User: What is the target, and where does the binder sit?

Advisor: It is a KNR4 cell wall assembly/cell proliferation coordinating protein from Oscillatoriophycideae, possibly just one domain. The site spans helices, strands and loops, mixing acidic side chains with hydrophobic patches.

User: The target sequence is: MIEKWQDLLAELEVFENDEGSEIWNEEKLQAFEFETGITLPADYKTFCQVFGTGLFGEYMRIYCPNLEMSNLLLNSIKDEINKFPDPRHEKILKVTSLKKLLDSALIFGDSPSEDVVFWDLRTYDKVDKNYDIYIANSDCFNGEVHKIGRDFYEFVRDFCLGMKSYEVLPDSMRPSPQELILTFSPFNSQVNFMDDEC

The starting 88-residue minibinder is: MNKEEVIEKILENSTFIPAERQREVLKAKLEKVSPEFARDLLRVVKKFKEKNAGASPRSRKVIDFRFAIFRLARLGSLEFLDKVDERI

Backbone model:
């Protein structure tokens, strides 16, 4: 398990910064699981140990566990949905379905264009040790959401760094090739320079 | 300048956004904000560009601003814009 993640990291150009990186060890990951009652995907825990929080290419930022940030982002999406209630039947059903999905969500990443990626915590499977992965946009007043897979390693390798987004997303949500470059920029999510509001 | 012209100037000065797709997403968000917000955002974007002209596009501050500008445009909040202005 760890070897495939180390091999993936070795394929990327890594941009260090002066702020340090956010790497989690096994003890910290176990403490999160104990305190929250959330079982983290096995490959995601390895990601947190090898990569830590950071930006893949120019596209997807993936976080080490941050329940507070997930809750803030989820509340922001719910607030956006509530600003534009639509009595029409089609939009009401999609919006209701998205709200139910968000009630069981844990956000683990976002993009500059305000896409969010999250797990549906209702869908854990002991055999594959993964959850369903979804993507939505924070401007999603129409209830649009897309399932993009389950396997977290394949999500990083194929969706964040490869071309799987072109298989599973509509044209309007597809990152350009300029966003899918083979780089990793470490982040420390505990340092907030510009983001007080959500 | 009218709001459309202000938006085009924001995009022209947003050289820290590398992908044209991301620039088109930002444009769509800005079409919904007030003209006052758009004018203030242009001032802040120009200030950021000047202060960070020599900075790596991969530096934390540039990446943070790149993420923040989209949320600024979605919210249209002058209060949030003022806080970002203080930090750049």
């Amino acid at each position: 398990m760890i070897e495939k993640w180390q091999d993936l990291l070795a394929e990327l150009e890594v941009f260090e910064n002066d702020e340090g990186s956010e790497i989690w060890n096994e003890e910290k990951l176990q403490a999160f699981e104990f305190e929250t009652g959330i079982t983290l995907p096995a490959d995601y825990k390895t990601f947190c140990q090898v990569f830590g929080t950071g930006l893949f290419g120019e596209y997807m930022r993936i976080y080490c566990p941050n329940l507070e940030m997930s809750n803030l982002l989820l509340n922001s999406i719910k607030d956006e949905i509530n600003k534009f209630p639509d009595p029409r039947h089609e939009k009401i059903l999609k919006v209701t379905s998205l709200k139910k999905l968000l009630d069981s969500a844990l956000i683990f990443g976002d993009s500059p264009s305000e896409d969010v990626v999250f797990w549906d915590l209702r869908t854990y499977d002991k055999v594959d040790k993964n959850y369903d992965i979804y993507i939505a946009n924070s401007d999603c007043f129409n209830g649009e959401v897309h399932k993009i897979g389950r396997d977290f390693y394949e999500f990083v390798r194929d969706f964040c760094l490869g071309m799987k987004s072109y298989e599973v997303l509509p044209d309007s949500m597809r990152p350009s090739p300029q966003e899918l470059i083979l780089t990793f920029s470490p982040f420390n999510s505990q340092v907030n320079f510009m983001d007080d509001e959500c | 300048m009218n709001k459309e012209e202000v938006i085009e100037k924001i995009l022209e000065n947003s050289t820290f956004i590398p992908a044209e797709r991301q620039r088109e997403v930002l444009k769509a968000k800005l079409e919904k904000v007030s003209p006052e917000f758009a004018r203030d955002l242009l001032r802040v974007v120009k200030k950021f560009k000047e202060k960070n002209a020599g900075a790596s596009p991969r530096s934390r501050k540039v990446i943070d601003f790149r993420f923040a500008i989209f949320r600024l445009a979605r919210l249209g909040s002058l209060e949030f814009l003022d806080k970002v202005d203080e930090r750049i």

How are its mutations judged?

Advisor: Each candidate is compared with the baseline, the best design so far. All structures and binding changes are computed predictions, not measurements.

User: Would Q22V with R58N be a gain or a loss for binding?

Advisor: A large predicted loss. In helix 2, Val22 lacks the glutamine's hydrogen bonds to target Glu179 and the Glu58 backbone. In a binder loop, Asn58 still meets target Phe15 but gives up a salt bridge to Glu58 and a hydrogen bond to Thr183. Either mutation could be responsible.

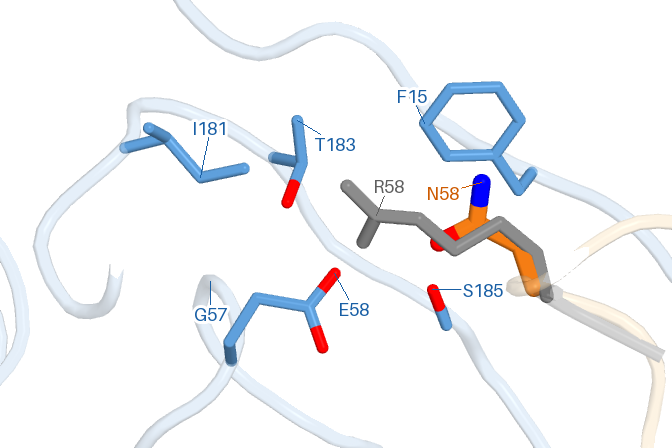
R58N near target Phe15, Glu58 and Thr183, with the old side chain gray, the new one orange and target residues blue. In every panel, a dashed line is a polar contact in that particular model; some don't hold up in repeat predictions, and the text doesn't count them.

User: Hypothetically, would R87M make the binder worse or better?

Advisor: Neither, in the model. In helix 5, methionine drops arginine's hydrogen bond to the target Phe193 backbone but rests against Phe193 and Met194, possibly an even trade.

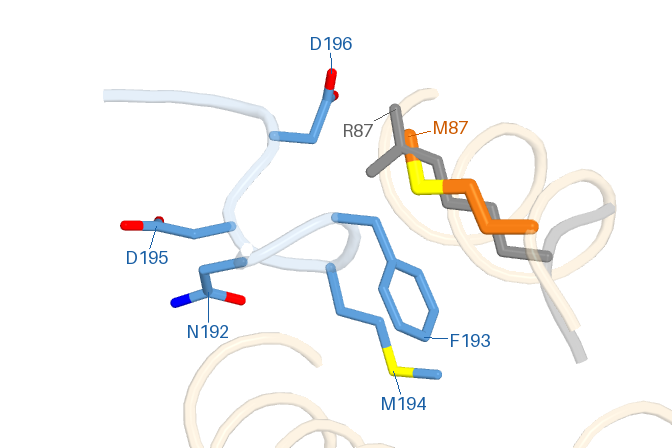
R87M near target Phe193 and Met194.

User: Weaker or stronger with F67L and R71K?

Advisor: Much weaker, by prediction. In helix 4, Phe67 lies against target Leu55, Arg61, Asp110, Ser111 and Pro112, while Arg71 pairs with Asp195. Shorter replacements may fit less well, but the modelled placement is too uncertain to describe new contacts.

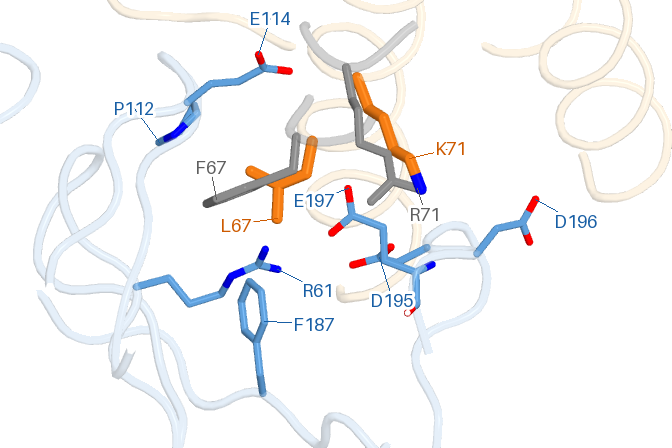
F67L and R71K near target Arg61, Pro112 and Asp195.

User: Are K29H and R66A a gain or a loss?

Advisor: A large computed loss. Lys29 in helix 2 forms salt bridges with target Glu114 and Asp139, and Arg66 in helix 4 with Glu58. Removing two positive charges beside these acids plausibly hurts, though no reliable binding arrangement emerges to show how.

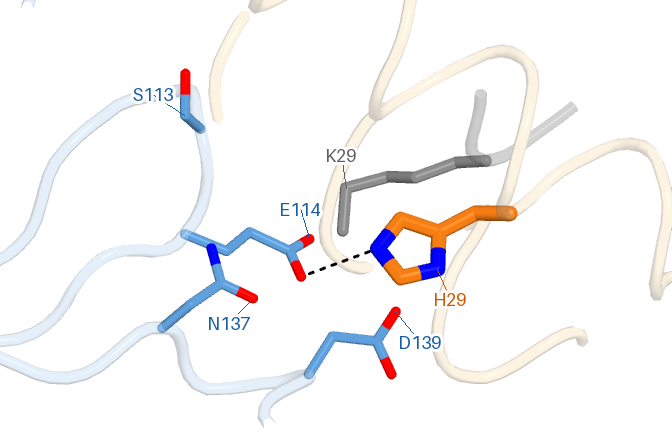
K29H near target Glu114 and Asp139.

User: Would D64N with R87Y make it worse or better?

Advisor: Worse, the model says. Asp64 in helix 4 sits against target Phe193 and Met194, whereas asparagine only grazes that region. Tyr87 keeps contact with target Phe193 but loses the backbone hydrogen bond. Their effects can't be separated here.

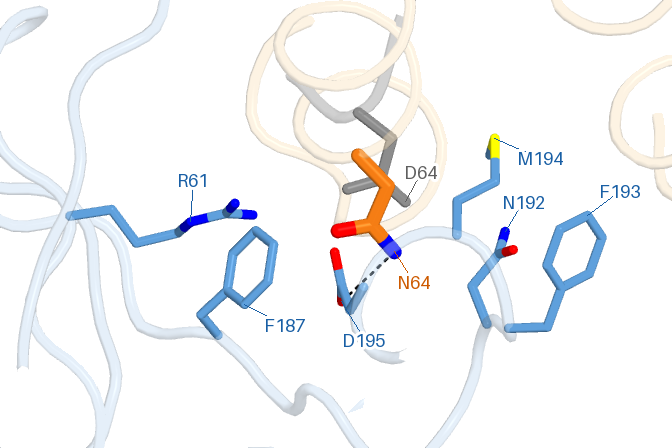
D64N near target Phe187, Phe193 and Met194.

User: Is K83G weaker or stronger?

Advisor: It is expected to be weaker. Lys83 in helix 5 only brushes target Asp196, and glycine makes no lasting contact. Glycine may loosen the helix, and binder Asp64 and Phe65 do lose touch with target Met194.

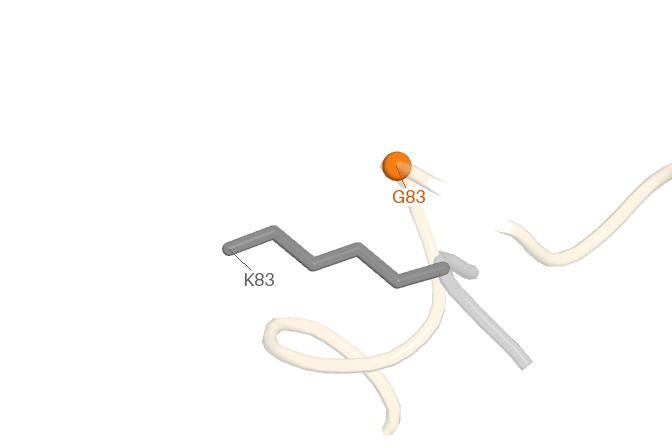
K83G, with the old binder laid onto the new pose and no target residue close enough to draw.

User: Would F70M be a gain or a loss?

Advisor: Neither is predicted. Phe70 in helix 4 covers target Pro112, Ser113 and Glu114. Methionine still reaches Pro112 and Glu114, so a flexible hydrophobic chain seems sufficient.

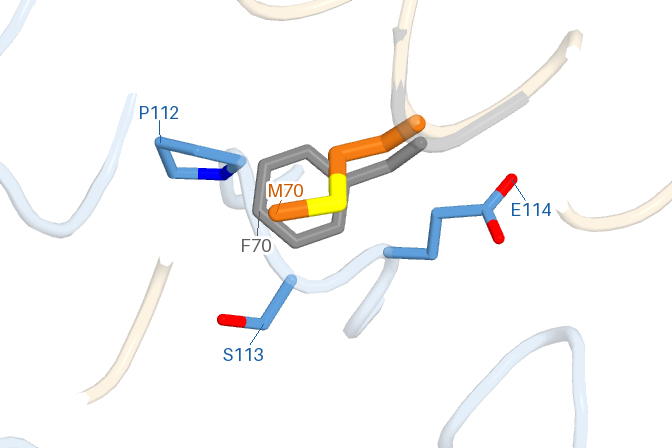
F70M near target Pro112, Ser113 and Glu114.

User: Hypothetically, is P18I worse or better?

Advisor: Worse, as modelled. The loop proline touches target Glu58, and isoleucine doesn't hold that contact. Binder Gln22 also loses its hydrogen bond to the Glu58 backbone, suggesting that the rigid proline positions its neighbours.

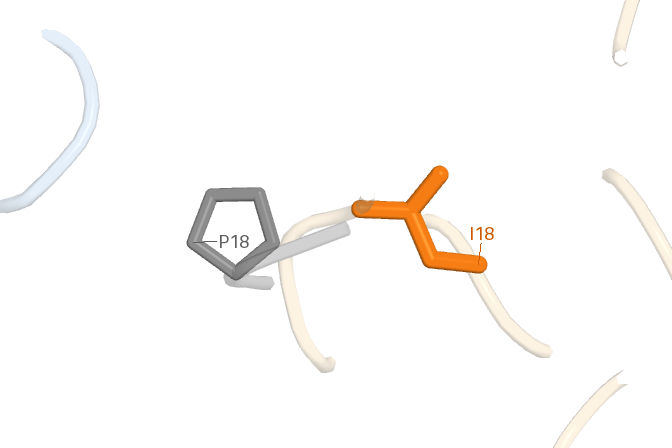
P18I, with the old binder laid onto the new pose and no target residue near enough to show.

User: Weaker or stronger with Q22Y?

Advisor: Predicted weaker. Tyrosine preserves glutamine's hydrogen bonds and adds contact with target Ser113. However, binder Arg21 loses its hydrogen bonds to target Ser113 and the Arg174 backbone, so the ring may crowd it.

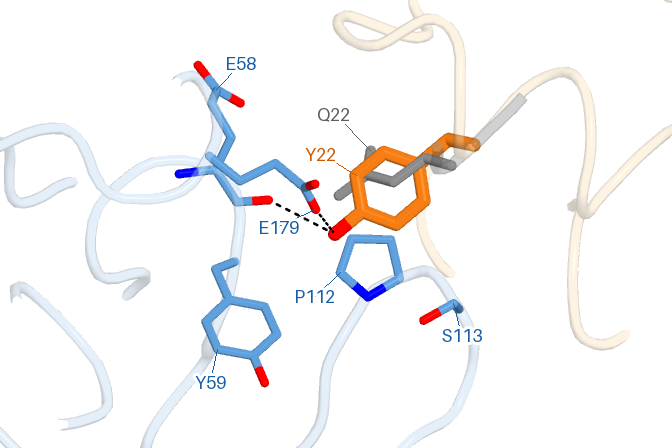
Q22Y near target Glu58, Ser113 and Glu179.

User: Would A19S with R58H be a gain or a loss?

Advisor: A predicted gain, and this candidate becomes the baseline. In the loop before helix 2, serine's hydroxyl adds a hydrogen bond to target Glu179, which alanine only touches. His58 keeps target Phe15 but loses the Glu58 and Thr183 interactions, as Asn58 does, so those appear dispensable. Neither mutation can be credited alone.

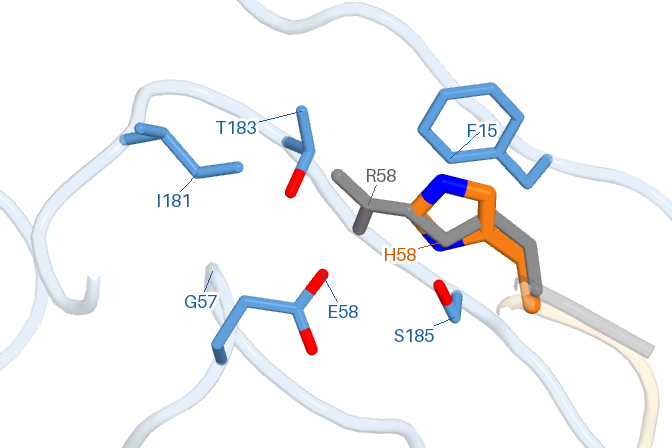
R58H near target Phe15, Glu58 and Thr183.

User: Would K29R make that baseline worse or better?

Advisor: Worse, by prediction. Arginine keeps lysine's salt bridges to target Glu114 and Asp139 and adds a hydrogen bond to the Ser113 backbone. Binder Arg21 loses its own bond to that serine, perhaps disturbed by the larger group.

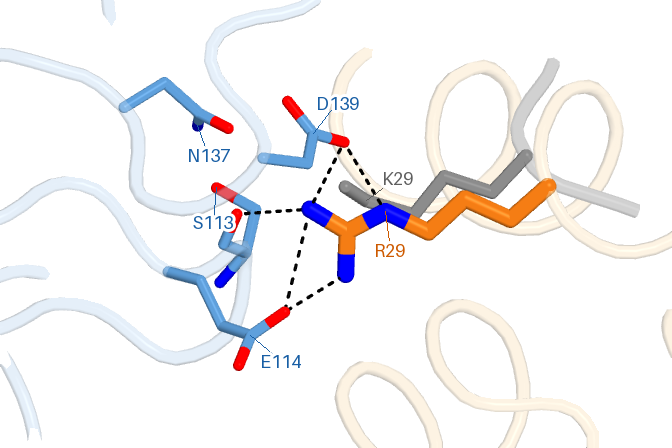
K29R near target Ser113, Glu114 and Asp139.

User: Weaker or stronger with R87Q?

Advisor: Neither, in the model. In this baseline, Arg87 only skims target Asp195 and Asp196. Glutamine hydrogen-bonds to the target Met194 backbone instead, so the charge seems optional.

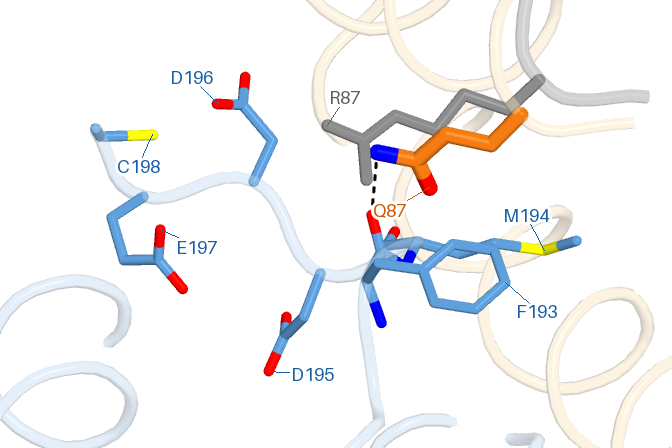
R87Q near target Met194, Asp195 and Asp196.

User: Is R60N a gain or a loss?

Advisor: A computed gain, making it the new baseline. Arg60 in helix 4 contacts target Phe187 and Phe193 and hydrogen-bonds to the Asn188 backbone. Asparagine keeps Phe187 and Asn188, touches target Glu19, and adds hydrogen bonds to Asn17 and, through its own backbone, Asp18. The shorter side chain probably lets this loop nestle closer. Binder Ser19 and His58 also gain hydrogen bonds, to target Ser176 and Ser185 respectively.

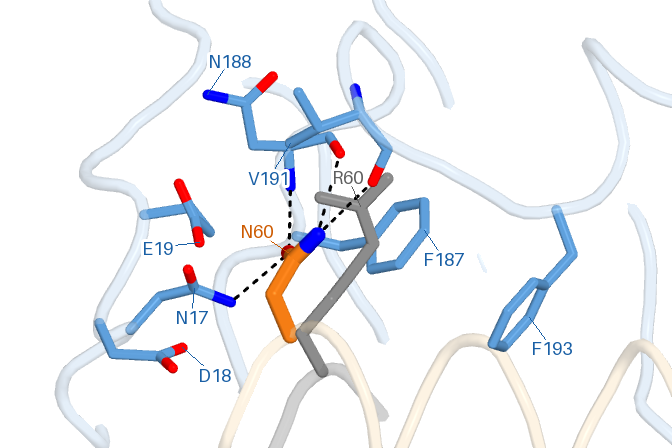
R60N near target Asn17, Asp18, Glu19 and Asn188.

User: Hypothetically, would Q22E with F67V be worse or better?

Advisor: Worse, the model says. Glu22 loses glutamine's hydrogen bonds and puts a negative charge beside target Glu179. Val67 reaches only target Arg61 and Pro112, giving up Leu55, Asp110 and Ser111. Repulsion or poorer filling could explain it.

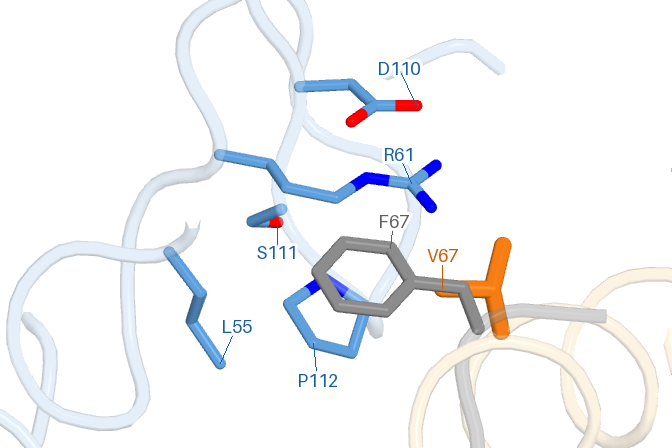
F67V near target Leu55, Arg61 and Pro112.

User: Weaker or stronger with D64N alone?

Advisor: Neither is expected. Asparagine exchanges aspartate's hydrogen bond to the target Phe193 backbone for bonds to the Val191 and Asn192 backbone. The earlier loss may therefore reflect R87Y, although the baseline differs too.

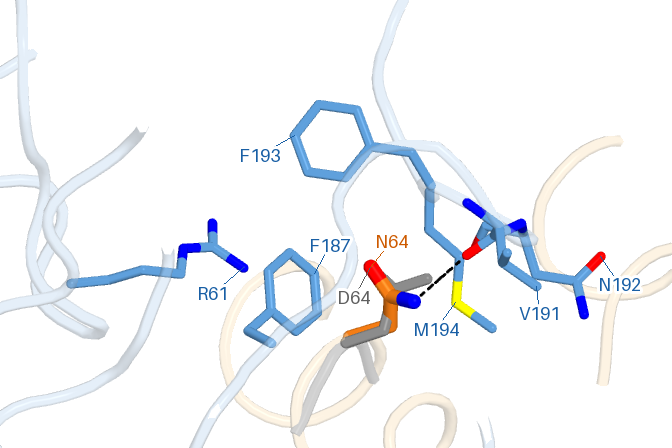
D64N near target Val191, Asn192 and Phe193.

User: Would K83H with V84L be a gain or a loss?

Advisor: Neither, as computed. In helix 5, His83 touches target Glu197 where lysine meets Asp196, and Leu84 keeps valine's contact with target Phe193. This helix seems to accept modest swaps.

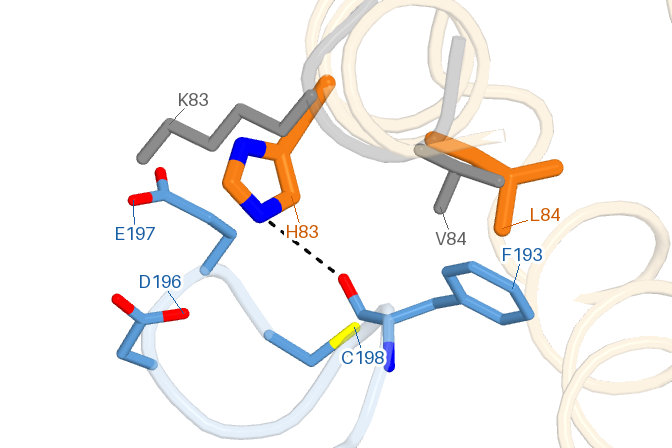
K83H and V84L near target Phe193, Asp196 and Glu197.

User: Would F65W make it worse or better?

Advisor: Neither, by prediction. Both rings at this helix 4 position lean on target Phe193, and tryptophan's extra area finds no further partner.

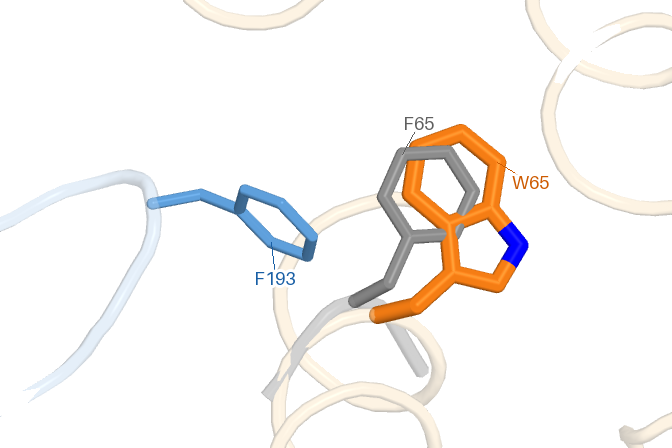
F65W beside target Phe193.

User: Weaker or stronger with Q22E and R66Y?

Advisor: Neither, in the model. Glu22 again sits near the like charge of target Glu179, but keeps contact with Pro112. Tyr66 loses arginine's salt bridge to target Glu58, retains the hydrogen bond to its backbone, and adds contact with Pro112. This points toward F67V in the earlier loss, unless tyrosine is offsetting a cost from Q22E.

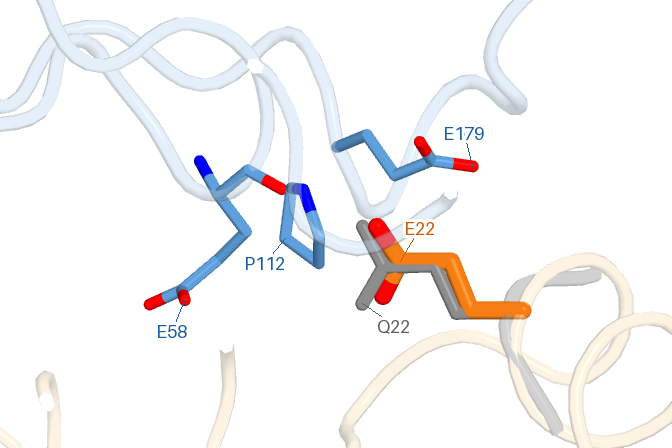
Q22E near target Glu58, Pro112 and Glu179.

User: Which design is best overall?

Advisor: The one carrying A19S, R58H and R60N. It is predicted to bind far better than the start, with a confidently modelled interface.

Its sequence is: MNKEEVIEKILENSTFIPSERQREVLKAKLEKVSPEFARDLLRVVKKFKEKNAGASPHSNKVIDFRFAIFRLARLGSLEFLDKVDERI

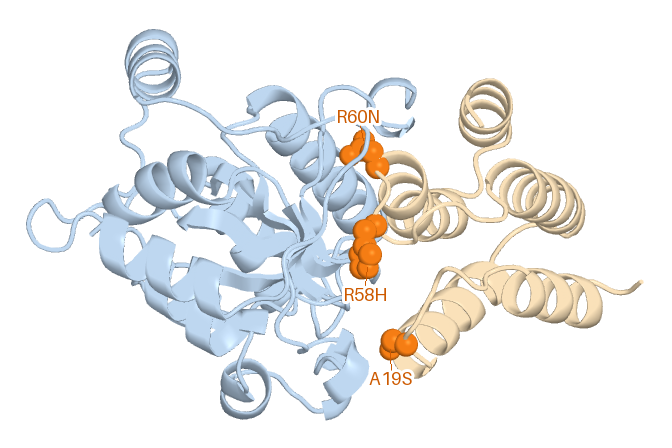
The final complex, with the target pale blue, the binder pale orange and side chains that differ from the start as orange spheres.

User: What does this target want from a binder?

Advisor: The predictions favor compact polar side chains at the edges: binder Asn60 against the target's Asn17 loop, and Ser19 together with His58, facing target Glu179 and Phe15 respectively. In the middle, they favor keeping Phe67 across target Leu55, Arg61 and Pro112, with phenylalanine or methionine at binder position 70. Hydrophobic binder residues at 65 and 84 cover target Phe193.

Binder Lys29 suits target Glu114 and Asp139, while Pro18 and Gln22 appear to support the hydrogen bonds around target Glu58 and Glu179. Binder Arg21 and Arg74 also pair with target acids, though neither is tested by mutation. Binder position 87 accepts arginine, methionine or glutamine.

The predictions argue against the bulkier Tyr22 and Arg29, isoleucine at 18 and glycine at 83 in the binder. Shrinking its Phe67, or removing the charges at 29 and 66 together, also looks risky, though that evidence comes only from paired mutations.